# Designing a minibinder against a DUF2017 protein

This site on the DUF2017 domain-containing protein from Amycolatopsis poses a problem of mixed chemistry. Aromatic rings and leucines lie among histidines and acidic side chains, across both helices and loops. A binder has to cover the greasy surface while leaving the polar groups either a partner or access to water.

Target sequence: MTAETDGNPFDGGVSWDRRGEHWVGVFHPGYLSLFREHVGTVRALIRRRLDQHAAGLPDPEPDPRVAAILRLRGSAGLSELELLFPVVNRLAEVEAAVPDSGGVVELRGWEDRYRWGSAALDVCIALTEWVQCWSRGEEVDGARCPDPAALVLLSRLGEWLNEHVVVPLRPLVDPAPDR

The starting design is a helical minibinder of 65 residues: MSPMMRFPMPILRLLLSLLKEVPPSKKRDELIRQIEEQISAAEKDEADSKEVVKLIMETMEFLES

Backbone model:
Amino acid sequence: MTAETDGNPFDGGVSWDRRGEHWVGVFHPGYLSLFREHVGTVRALIRRRLDQHAAGLPDPEPDPRVAAILRLRGSAGLSELELLFPVVNRLAEVEAAVPDSGGVVELRGWEDRYRWGSAALDVCIALTEWVQCWSRGEEVDGARCPDPAALVLLSRLGEWLNEHVVVPLRPLVDPAPDR
Amino acid sequence: MSPMMRFPMPILRLLLSLLKEVPPSKKRDELIRQIEEQISAAEKDEADSKEVVKLIMETMEFLES
Repeated sequence: MTAETDGNPFDGGVSWDRRGEHWVGVFHPGYLSLFREHVGTVRALIRRRLDQHAAGLPDPEPDPRVAAILRLRGSAGLSELELLFPVVNRLAEVEAAVPDSGGVVELRGWEDRYRWGSAALDVCIALTEWVQCWSRGEEVDGARCPDPAALVLLSRLGEWLNEHVVVPLRPLVDPAPDR
Repeated sequence: MSPMMRFPMPILRLLLSLLKEVPPSKKRDELIRQIEEQISAAEKDEADSKEVVKLIMETMEFLES
């Protein structure tokens, strides 16, 4: 018995067949729907920040979850907009690519794997920051933590995404390996 | 739906789908009914987020058993 399997209520739900350049992930449809909804949530959050910039009136500080994604993705010389546009585009593409039924996700090359792995990682980072904000008694989306169990749920969701989507798709992730 | 409800709503939908795959029992049917009620209440902005989180935890415990 290991701690990984014993304590996660989101146990299971994805099987990856990783042969060659064509990878296939088979999701339980409920887990895939959960993933899509959280991808959409983060996309909307980033879109909101981009809309503020387009209006010329961005809040002095971004939402802490957006700030966490920016810290992950930050590079010298890139503006917030230059960092967020690729992120929001990848999230939108992944959200749109989730099949309406069947639970089968086909990743047809390195770019698809990067896109899905990156989207899942961004969701994990956002969930982690959400937990940290609520642990400090801070509001997220105008709400304080309703109950300590909510922190457990958010943490477990992040762990599920990391274990079942991020890790399987990540370690060969350098988007432009130099050969 | 209130900002408080955006967090647990996808989890309720997942749990509902998982419960429907479990062999029928009184407890399963009771949890399904409660989850459907909370989804309906949340859509009307009438759900209590503490009660929703408690229901999620109870359902997860049941599914693990």

Every structure and every effect on binding described here is computed by a prediction model, not measured.

At the start, binder helix 1 runs from target Trp130 and Trp134 past Glu37 to His28, while helix 3 lies against target Pro146, Ala149, Ala150, Leu153 and Pro9. In each round, a script makes one or more substitutions in the parent sequence, meaning the best design so far, and the variant is compared with that parent.

## Round 1: Leu18Phe and Lys50Glu

Binder Leu18, in helix 1, rests against target His28 and Tyr31, and Lys50, in helix 3, grazes target Pro146. With phenylalanine and glutamate in their places, the design is far less likely to bind, by the model, and is dropped.

The variant has no reliable placement on the target. A rigid ring may fit poorly between His28 and Tyr31, or the new acid may be repelled by target Asp147, but the two effects cannot be separated.

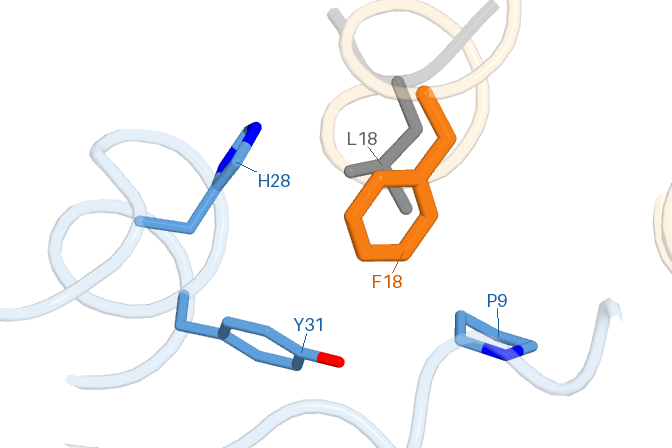
Leu18Phe is shown with target Pro9, His28 and Tyr31, with the old side chain in gray, the new one in orange and target residues in blue. Only one of the repeated predictions is pictured each time, with dashes for its possible hydrogen bonds; the discussion ignores those that don't recur across predictions.

## Round 2: Leu18Met and Lys50Gln

The same binder positions now take a flexible methionine, where leucine meets target His28 and Tyr31, and a neutral glutamine near target Pro146. The pair is predicted to destabilize the complex greatly, so the starting design remains the parent sequence.

Again the model finds no convincing bound arrangement. No acid is added this time, which makes the loss of leucine's shape a plausible common cause, although position 50 changes in both rounds.

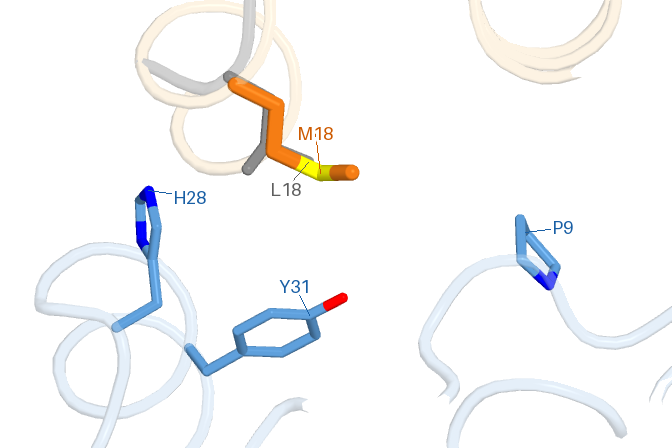
Leu18Met is shown beside target Pro9, His28 and Tyr31.

## Round 3: Met9Ala, Pro10Ser, Glu21Asp and Lys26Pro

In binder helix 1, Pro10 leans on target Glu37, and Glu21 both touches and hydrogen-bonds to target His28. Binder Met9, in the same helix, and Lys26, in helix 2, have no lasting contact with the target. By the model, the variant is more likely to bind, and all four substitutions are carried forward.

Ser10 lightly touches target Leu34, Glu37 and His38, and Asp21 keeps the hydrogen bond. Binder Leu14 gains target Leu34, and binder Ser17 bonds to the backbone of target Gly30. In helix 3, Ser49 leaves target Pro146, while Val53 trades target Ala149 and Ala150 for Asp147. Replacing proline restores a backbone NH and may let helix 1 settle more closely, but no single substitution can take the credit.

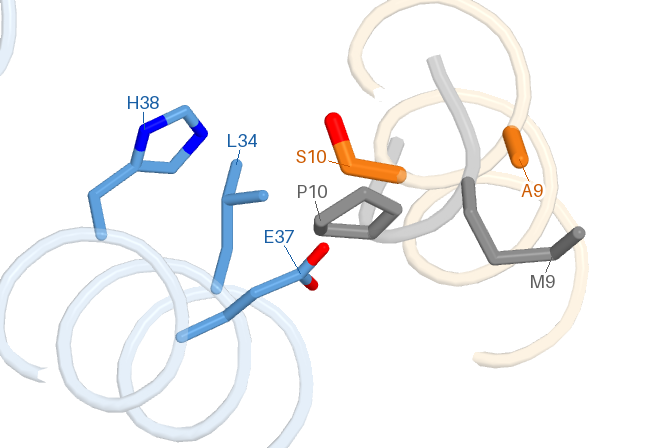
Pro10Ser and Met9Ala are shown with target Leu34, Glu37 and His38.

## Round 4: Arg6Glu and Val53Tyr

Binder Arg6, in helix 1, only brushes target Glu37 and Asp141, while Val53, in helix 3, contacts target Asp147. Together the substitutions are predicted to stabilize the complex, and both enter the parent sequence.

Tyr53 spreads across target Pro146, Asp147, Ala149, Ala150 and Leu153, whereas Glu6 just reaches target Thr41. Target His38 gains a hydrogen bond from binder Ser10 and packing from Phe7, and binder Met4 shifts from target Pro146 to Ala143. Small alanines leave room for a broad ring, so tyrosine is the likelier contributor, though it is not tested alone.

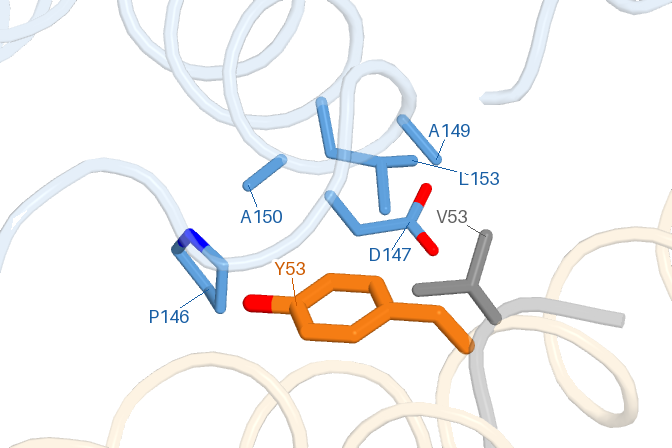
Val53Tyr is shown against target Pro146, Asp147, Ala149, Ala150 and Leu153.

## Round 5: Ala41Lys

Ala41 sits in binder helix 2 and has no regular partner on the target. With lysine there, the design is about as likely to bind as before, by the model, and the parent sequence keeps alanine. The lysine also makes no lasting contact, which probably explains why its charge matters so little.

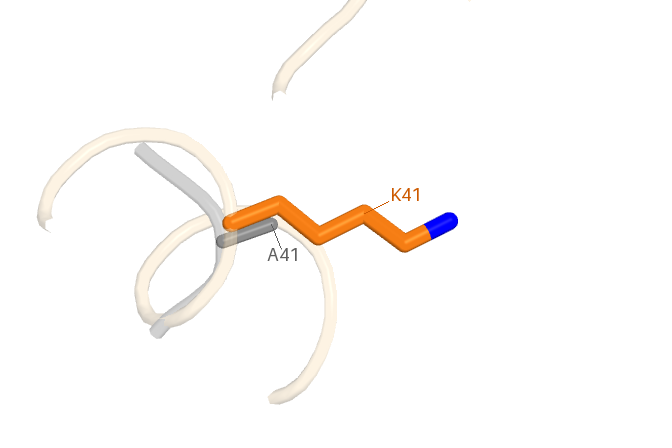
Ala41Lys is shown with no target residue near enough to draw.

## Round 6: Ser10Val

The binder's Ser10 hydrogen-bonds to target His38. Exchanging it for valine is predicted to destabilize the complex severely, and serine stays.

Val10 lies against target Leu34 and Glu37, and binder Met4 regains target Pro146, but the hydrogen bond is gone. Added nonpolar contact apparently cannot make up for depriving the histidine of its partner.

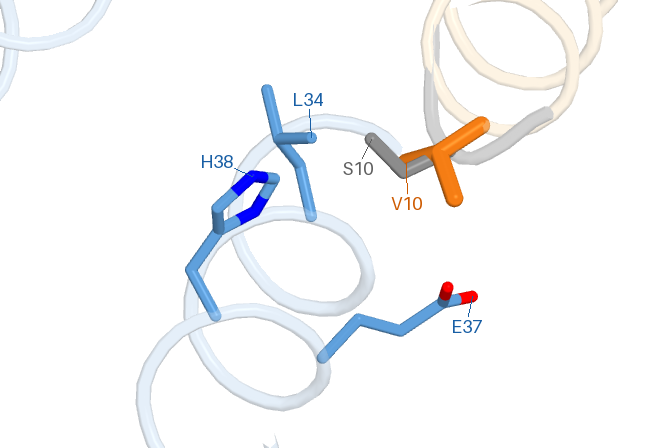
Ser10Val is shown among target Leu34, Glu37 and His38.

## Round 7: Met4Leu, Ile11Ser, Arg13Tyr and Leu18Ser

Along binder helix 1, Met4 touches target Ala143, Ile11 meets target Phe10 and Leu34, Arg13 forms a salt bridge with target Glu37, and Leu18 covers target His28 and Tyr31. The model finds this variant much less likely to bind, and it is discarded.

No trustworthy pose emerges. Two hydrophobic side chains become small and polar while a charge pair disappears, which probably removes too much of the helix's support at once.

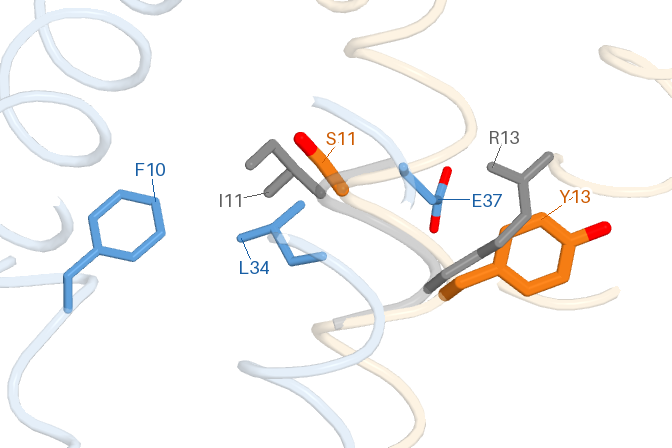
Ile11Ser and Arg13Tyr are laid onto the earlier design's pose, beside target Phe10, Leu34 and Glu37.

## Round 8: Lys50Ser

In the current parent sequence, Lys50 of helix 3 makes no persistent contact with the target. Serine here is predicted to stabilize the complex and is carried forward.

Ser50 only skims target Asp147, so the contacts do not explain the gain well. A short polar side chain may simply be easier to accommodate beside this loop.

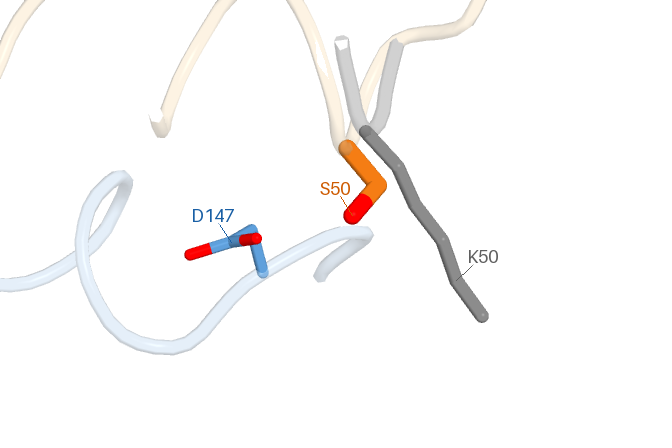
Lys50Ser is shown next to target Asp147.

## Round 9: Ile11Met and Asp21His

Binder Ile11 nestles against target Phe10 and Leu34, and Asp21 hydrogen-bonds to target His28. After both substitutions, binding is far less likely, by the model, and neither is kept.

Met11 retains only Phe10, and His21 hardly reaches His28. Binder Leu18 gains target Pro9, but binder Phe7, Ser10 and Leu14 lose their links to target Trp130, His38 and Phe10, respectively. These scattered losses suggest that helix 1 shifts when the branched side chain and the carboxylate are removed together.

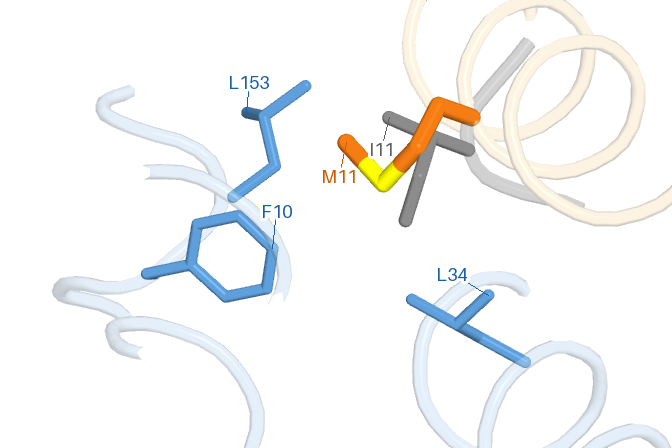
Ile11Met is shown with target Phe10, Leu34 and Leu153.

## Round 10: Tyr53Arg

The binder's Tyr53 covers target Asp147, Ala149, Ala150 and Leu153. Arginine in its place is predicted to destabilize the complex strongly, so tyrosine remains.

The model cannot place this variant with confidence. Although Asp147 offers a negative charge, the rest of the patch is nonpolar and probably suits an aromatic ring better than a flexible, charged chain.

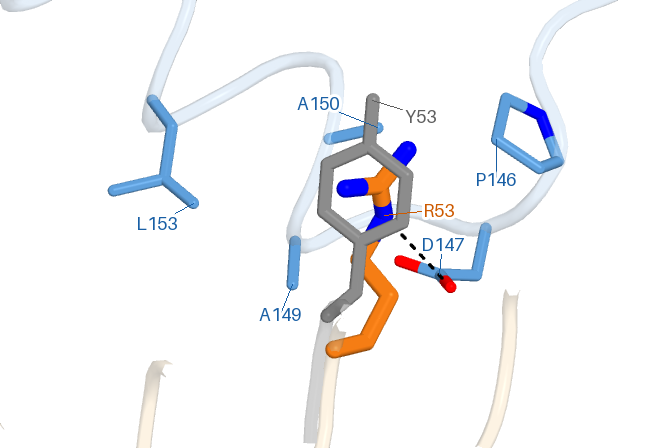
Tyr53Arg is shown against target Pro146, Asp147, Ala149, Ala150 and Leu153.

## Round 11: Met4Ser and Glu6Lys

Binder Met4 now sits among target Trp130, Trp134, Asp141 and Ala143, while Glu6 grazes target Thr41. By the model, the double variant is much less likely to bind, leaving the parent sequence unchanged.

Ser4 keeps only a faint touch on Ala143, and Lys6 has no stable partner. Binder Ile11, Met57 and Met60 also lose target Leu34, Leu153 and Phe10, respectively. Uncovering the tryptophans, whose rings pair well with methionine's polarizable sulfur, is a likely cost, though the charge reversal may contribute.

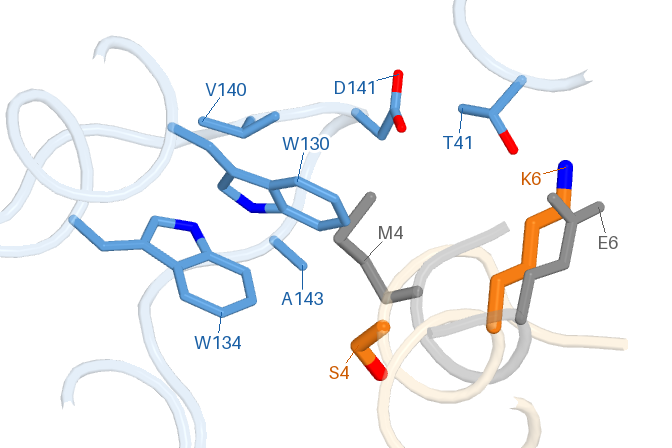
Met4Ser and Glu6Lys are shown with target Thr41, Trp130, Trp134, Val140, Asp141 and Ala143.

## Round 12: Glu6Arg, Arg13Met, Leu14Tyr and Ser50Thr

Binder Leu14 is surrounded by target Phe10, Gly30, Tyr31 and Leu34, and Arg13 pairs with target Glu37. Binder Glu6 and Ser50 lightly touch target Thr41 and Asp147, respectively. A large destabilization of the complex is predicted, and the set is rejected.

There is no dependable pose to inspect. Methionine cannot form the salt bridge, and tyrosine may be too large for leucine's space, but the share of each substitution is unknown.

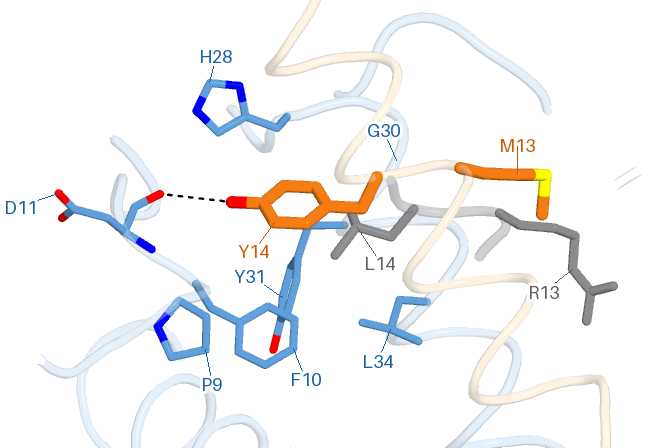
Leu14Tyr and Arg13Met are shown with target residues including Phe10, Gly30, Tyr31 and Leu34.

## Round 13: Phe7Lys, Ile11Tyr, Arg13Lys and Ser50Asn

Binder Phe7, in helix 1, lies among target His38, Trp130, Leu153 and Leu154. Binder Ile11 contacts target Phe10 and Leu34, Arg13 bridges to target Glu37, and Ser50 brushes target Asp147. These four substitutions make binding far less likely, by the model, and none is retained.

The bound position becomes uncertain. Burying lysine's charge in a largely hydrophobic pocket would be costly, and tyrosine may crowd position 11, though neither effect is isolated.

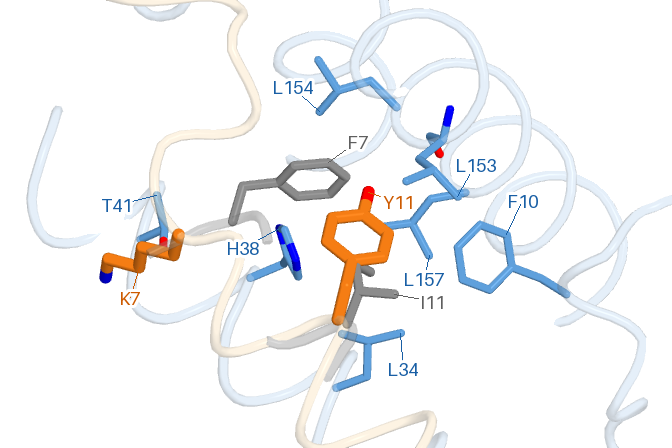
Phe7Lys and Ile11Tyr are laid onto the earlier design's pose, with target residues including Phe10, Leu34, His38, Leu153 and Leu154.

## Round 14: Arg13Lys

Binder Arg13, the salt-bridge partner of target Glu37, changes to another positive residue. The substitution is predicted to destabilize the complex sharply, and the parent sequence keeps arginine.

Lys13 makes only glancing contact with Glu37, and binder Met57 and Met60 lose target Leu153 and Phe10, respectively. Charge alone appears insufficient: the bridge probably depends on arginine's longer reach and its flat array of hydrogen-bond donors.

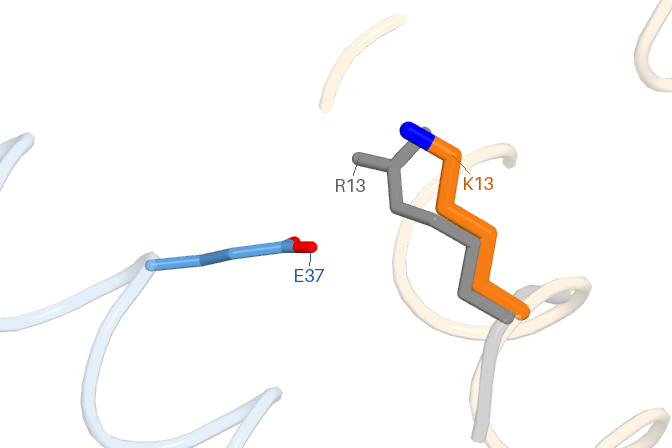
Arg13Lys is shown beside target Glu37.

## Round 15: Leu18Phe and Met60Leu

Binder Leu18 contacts target His28 and Tyr31, while Met60, in helix 3, spans target Pro9, Phe10 and Leu153. The resulting design is much less likely to bind, by the model, and is set aside.

Phe18 keeps leucine's partners and adds target Pro9. Leu60 touches target Gly7 and Pro9 but no longer Phe10 or Leu153, and binder Leu14 loses target Leu34. Leucine may lack the reach needed at position 60, or the ring at 18 may displace helix 1.

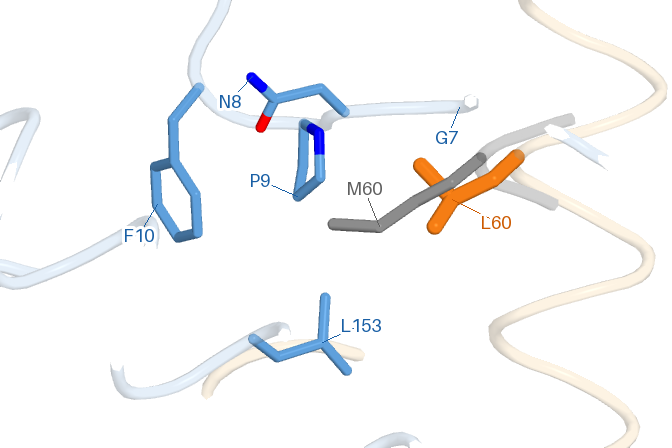
Met60Leu is shown with target Gly7, Asn8, Pro9, Phe10 and Leu153.

## Round 16: Ile11Met, Leu14Tyr, Leu18Phe and Tyr53Gln

Binder Ile11, Leu14 and Leu18 form a ridge against target Phe10, His28, Gly30, Tyr31 and Leu34, and Tyr53 covers the patch around target Ala150. Replacing all four is predicted to destabilize the complex greatly, so the parent sequence stands.

The model settles on no credible arrangement. The reshaped ridge may be too bulky, and glutamine offers less nonpolar surface than tyrosine.

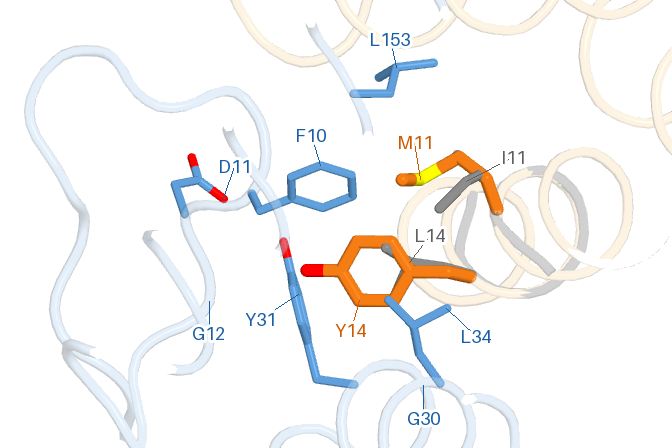
Leu14Tyr and Ile11Met are laid onto the earlier design's pose, near target residues including Phe10, Gly30, Tyr31 and Leu34.

## Round 17: Ser10Asn and Leu18Val

Binder Ser10 bonds to target His38, and Leu18 rests on target His28 and Tyr31. With asparagine and valine, the model makes the design far less likely to bind, and it is not adopted.

Asn10 lies against target Glu37 without the His38 bond, and Val18 only grazes target Gly7, Pro9 and His28. Binder Leu15 gains target Pro9 and binder Glu64 bonds to target Asn8, but the Arg13 salt bridge breaks, and binder Phe7 and Ile11 lose target Trp130 and Phe10, respectively. Position 10 may need serine's small size as well as its polarity, and valine may be too short at 18.

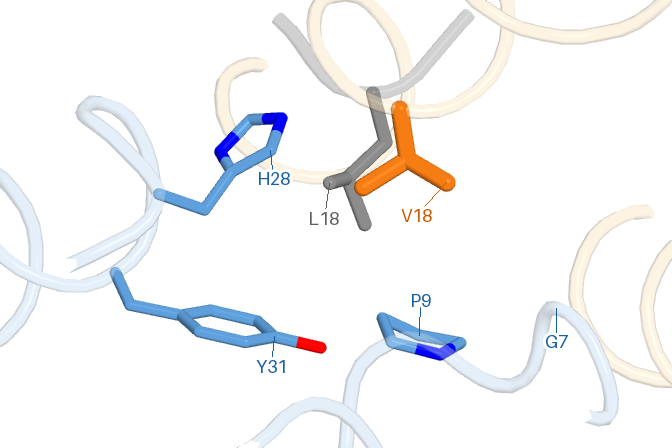
Leu18Val is shown with target Gly7, Pro9, His28 and Tyr31.

## The final design: Arg6Glu, Met9Ala, Pro10Ser, Glu21Asp, Lys26Pro, Lys50Ser and Val53Tyr

The best design comes from round 8 and includes the substitutions of rounds 3 and 4. By the model, it is far more likely to bind than the starting design, and its interface is predicted with confidence.

Final sequence: MSPMMEFPASILRLLLSLLKDVPPSPKRDELIRQIEEQISAAEKDEADSSEVYKLIMETMEFLES

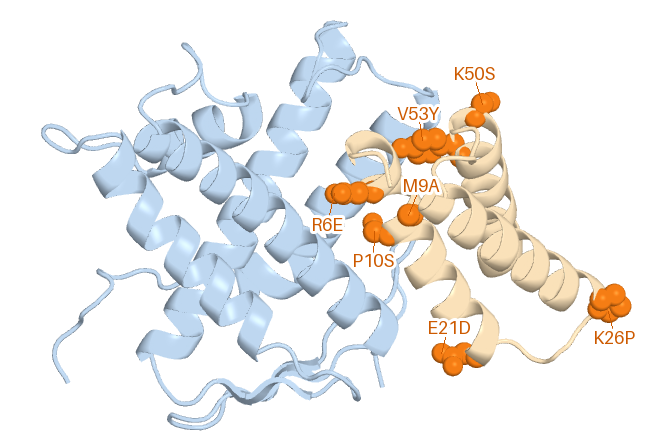
The whole final complex is shown with the target in pale blue, the binder in pale orange and side chains that differ from the start as orange spheres.

## What this target wants from a binder

On binder helix 1, the predictions favor closely fitted hydrophobic side chains: Met4 against target Trp130 and Trp134, Phe7 in the pocket by target Leu153 and Leu154, and branched Ile11, Leu14 and Leu18 across target Phe10, Tyr31 and Leu34. Every variant that alters these fares much worse, although each carries more than one substitution.

The favored polar partners are serine at binder position 10 for target His38, arginine at 13 for target Glu37 and, less certainly, a carboxylate at 21 for target His28. On helix 3, the model prefers tyrosine at 53 over target Ala149 and Ala150, with a small serine at 50. Binder Ile56, Met57 and Met60 complete the cover of target Leu153.

The predictions argue against charged or small polar residues at the hydrophobic positions, against aromatic rings at 11, 14 and 18, and against trading the hydrogen bond at 10 for extra packing. They favor matching reach and shape as well as chemical class, since even lysine does not stand in for arginine at position 13.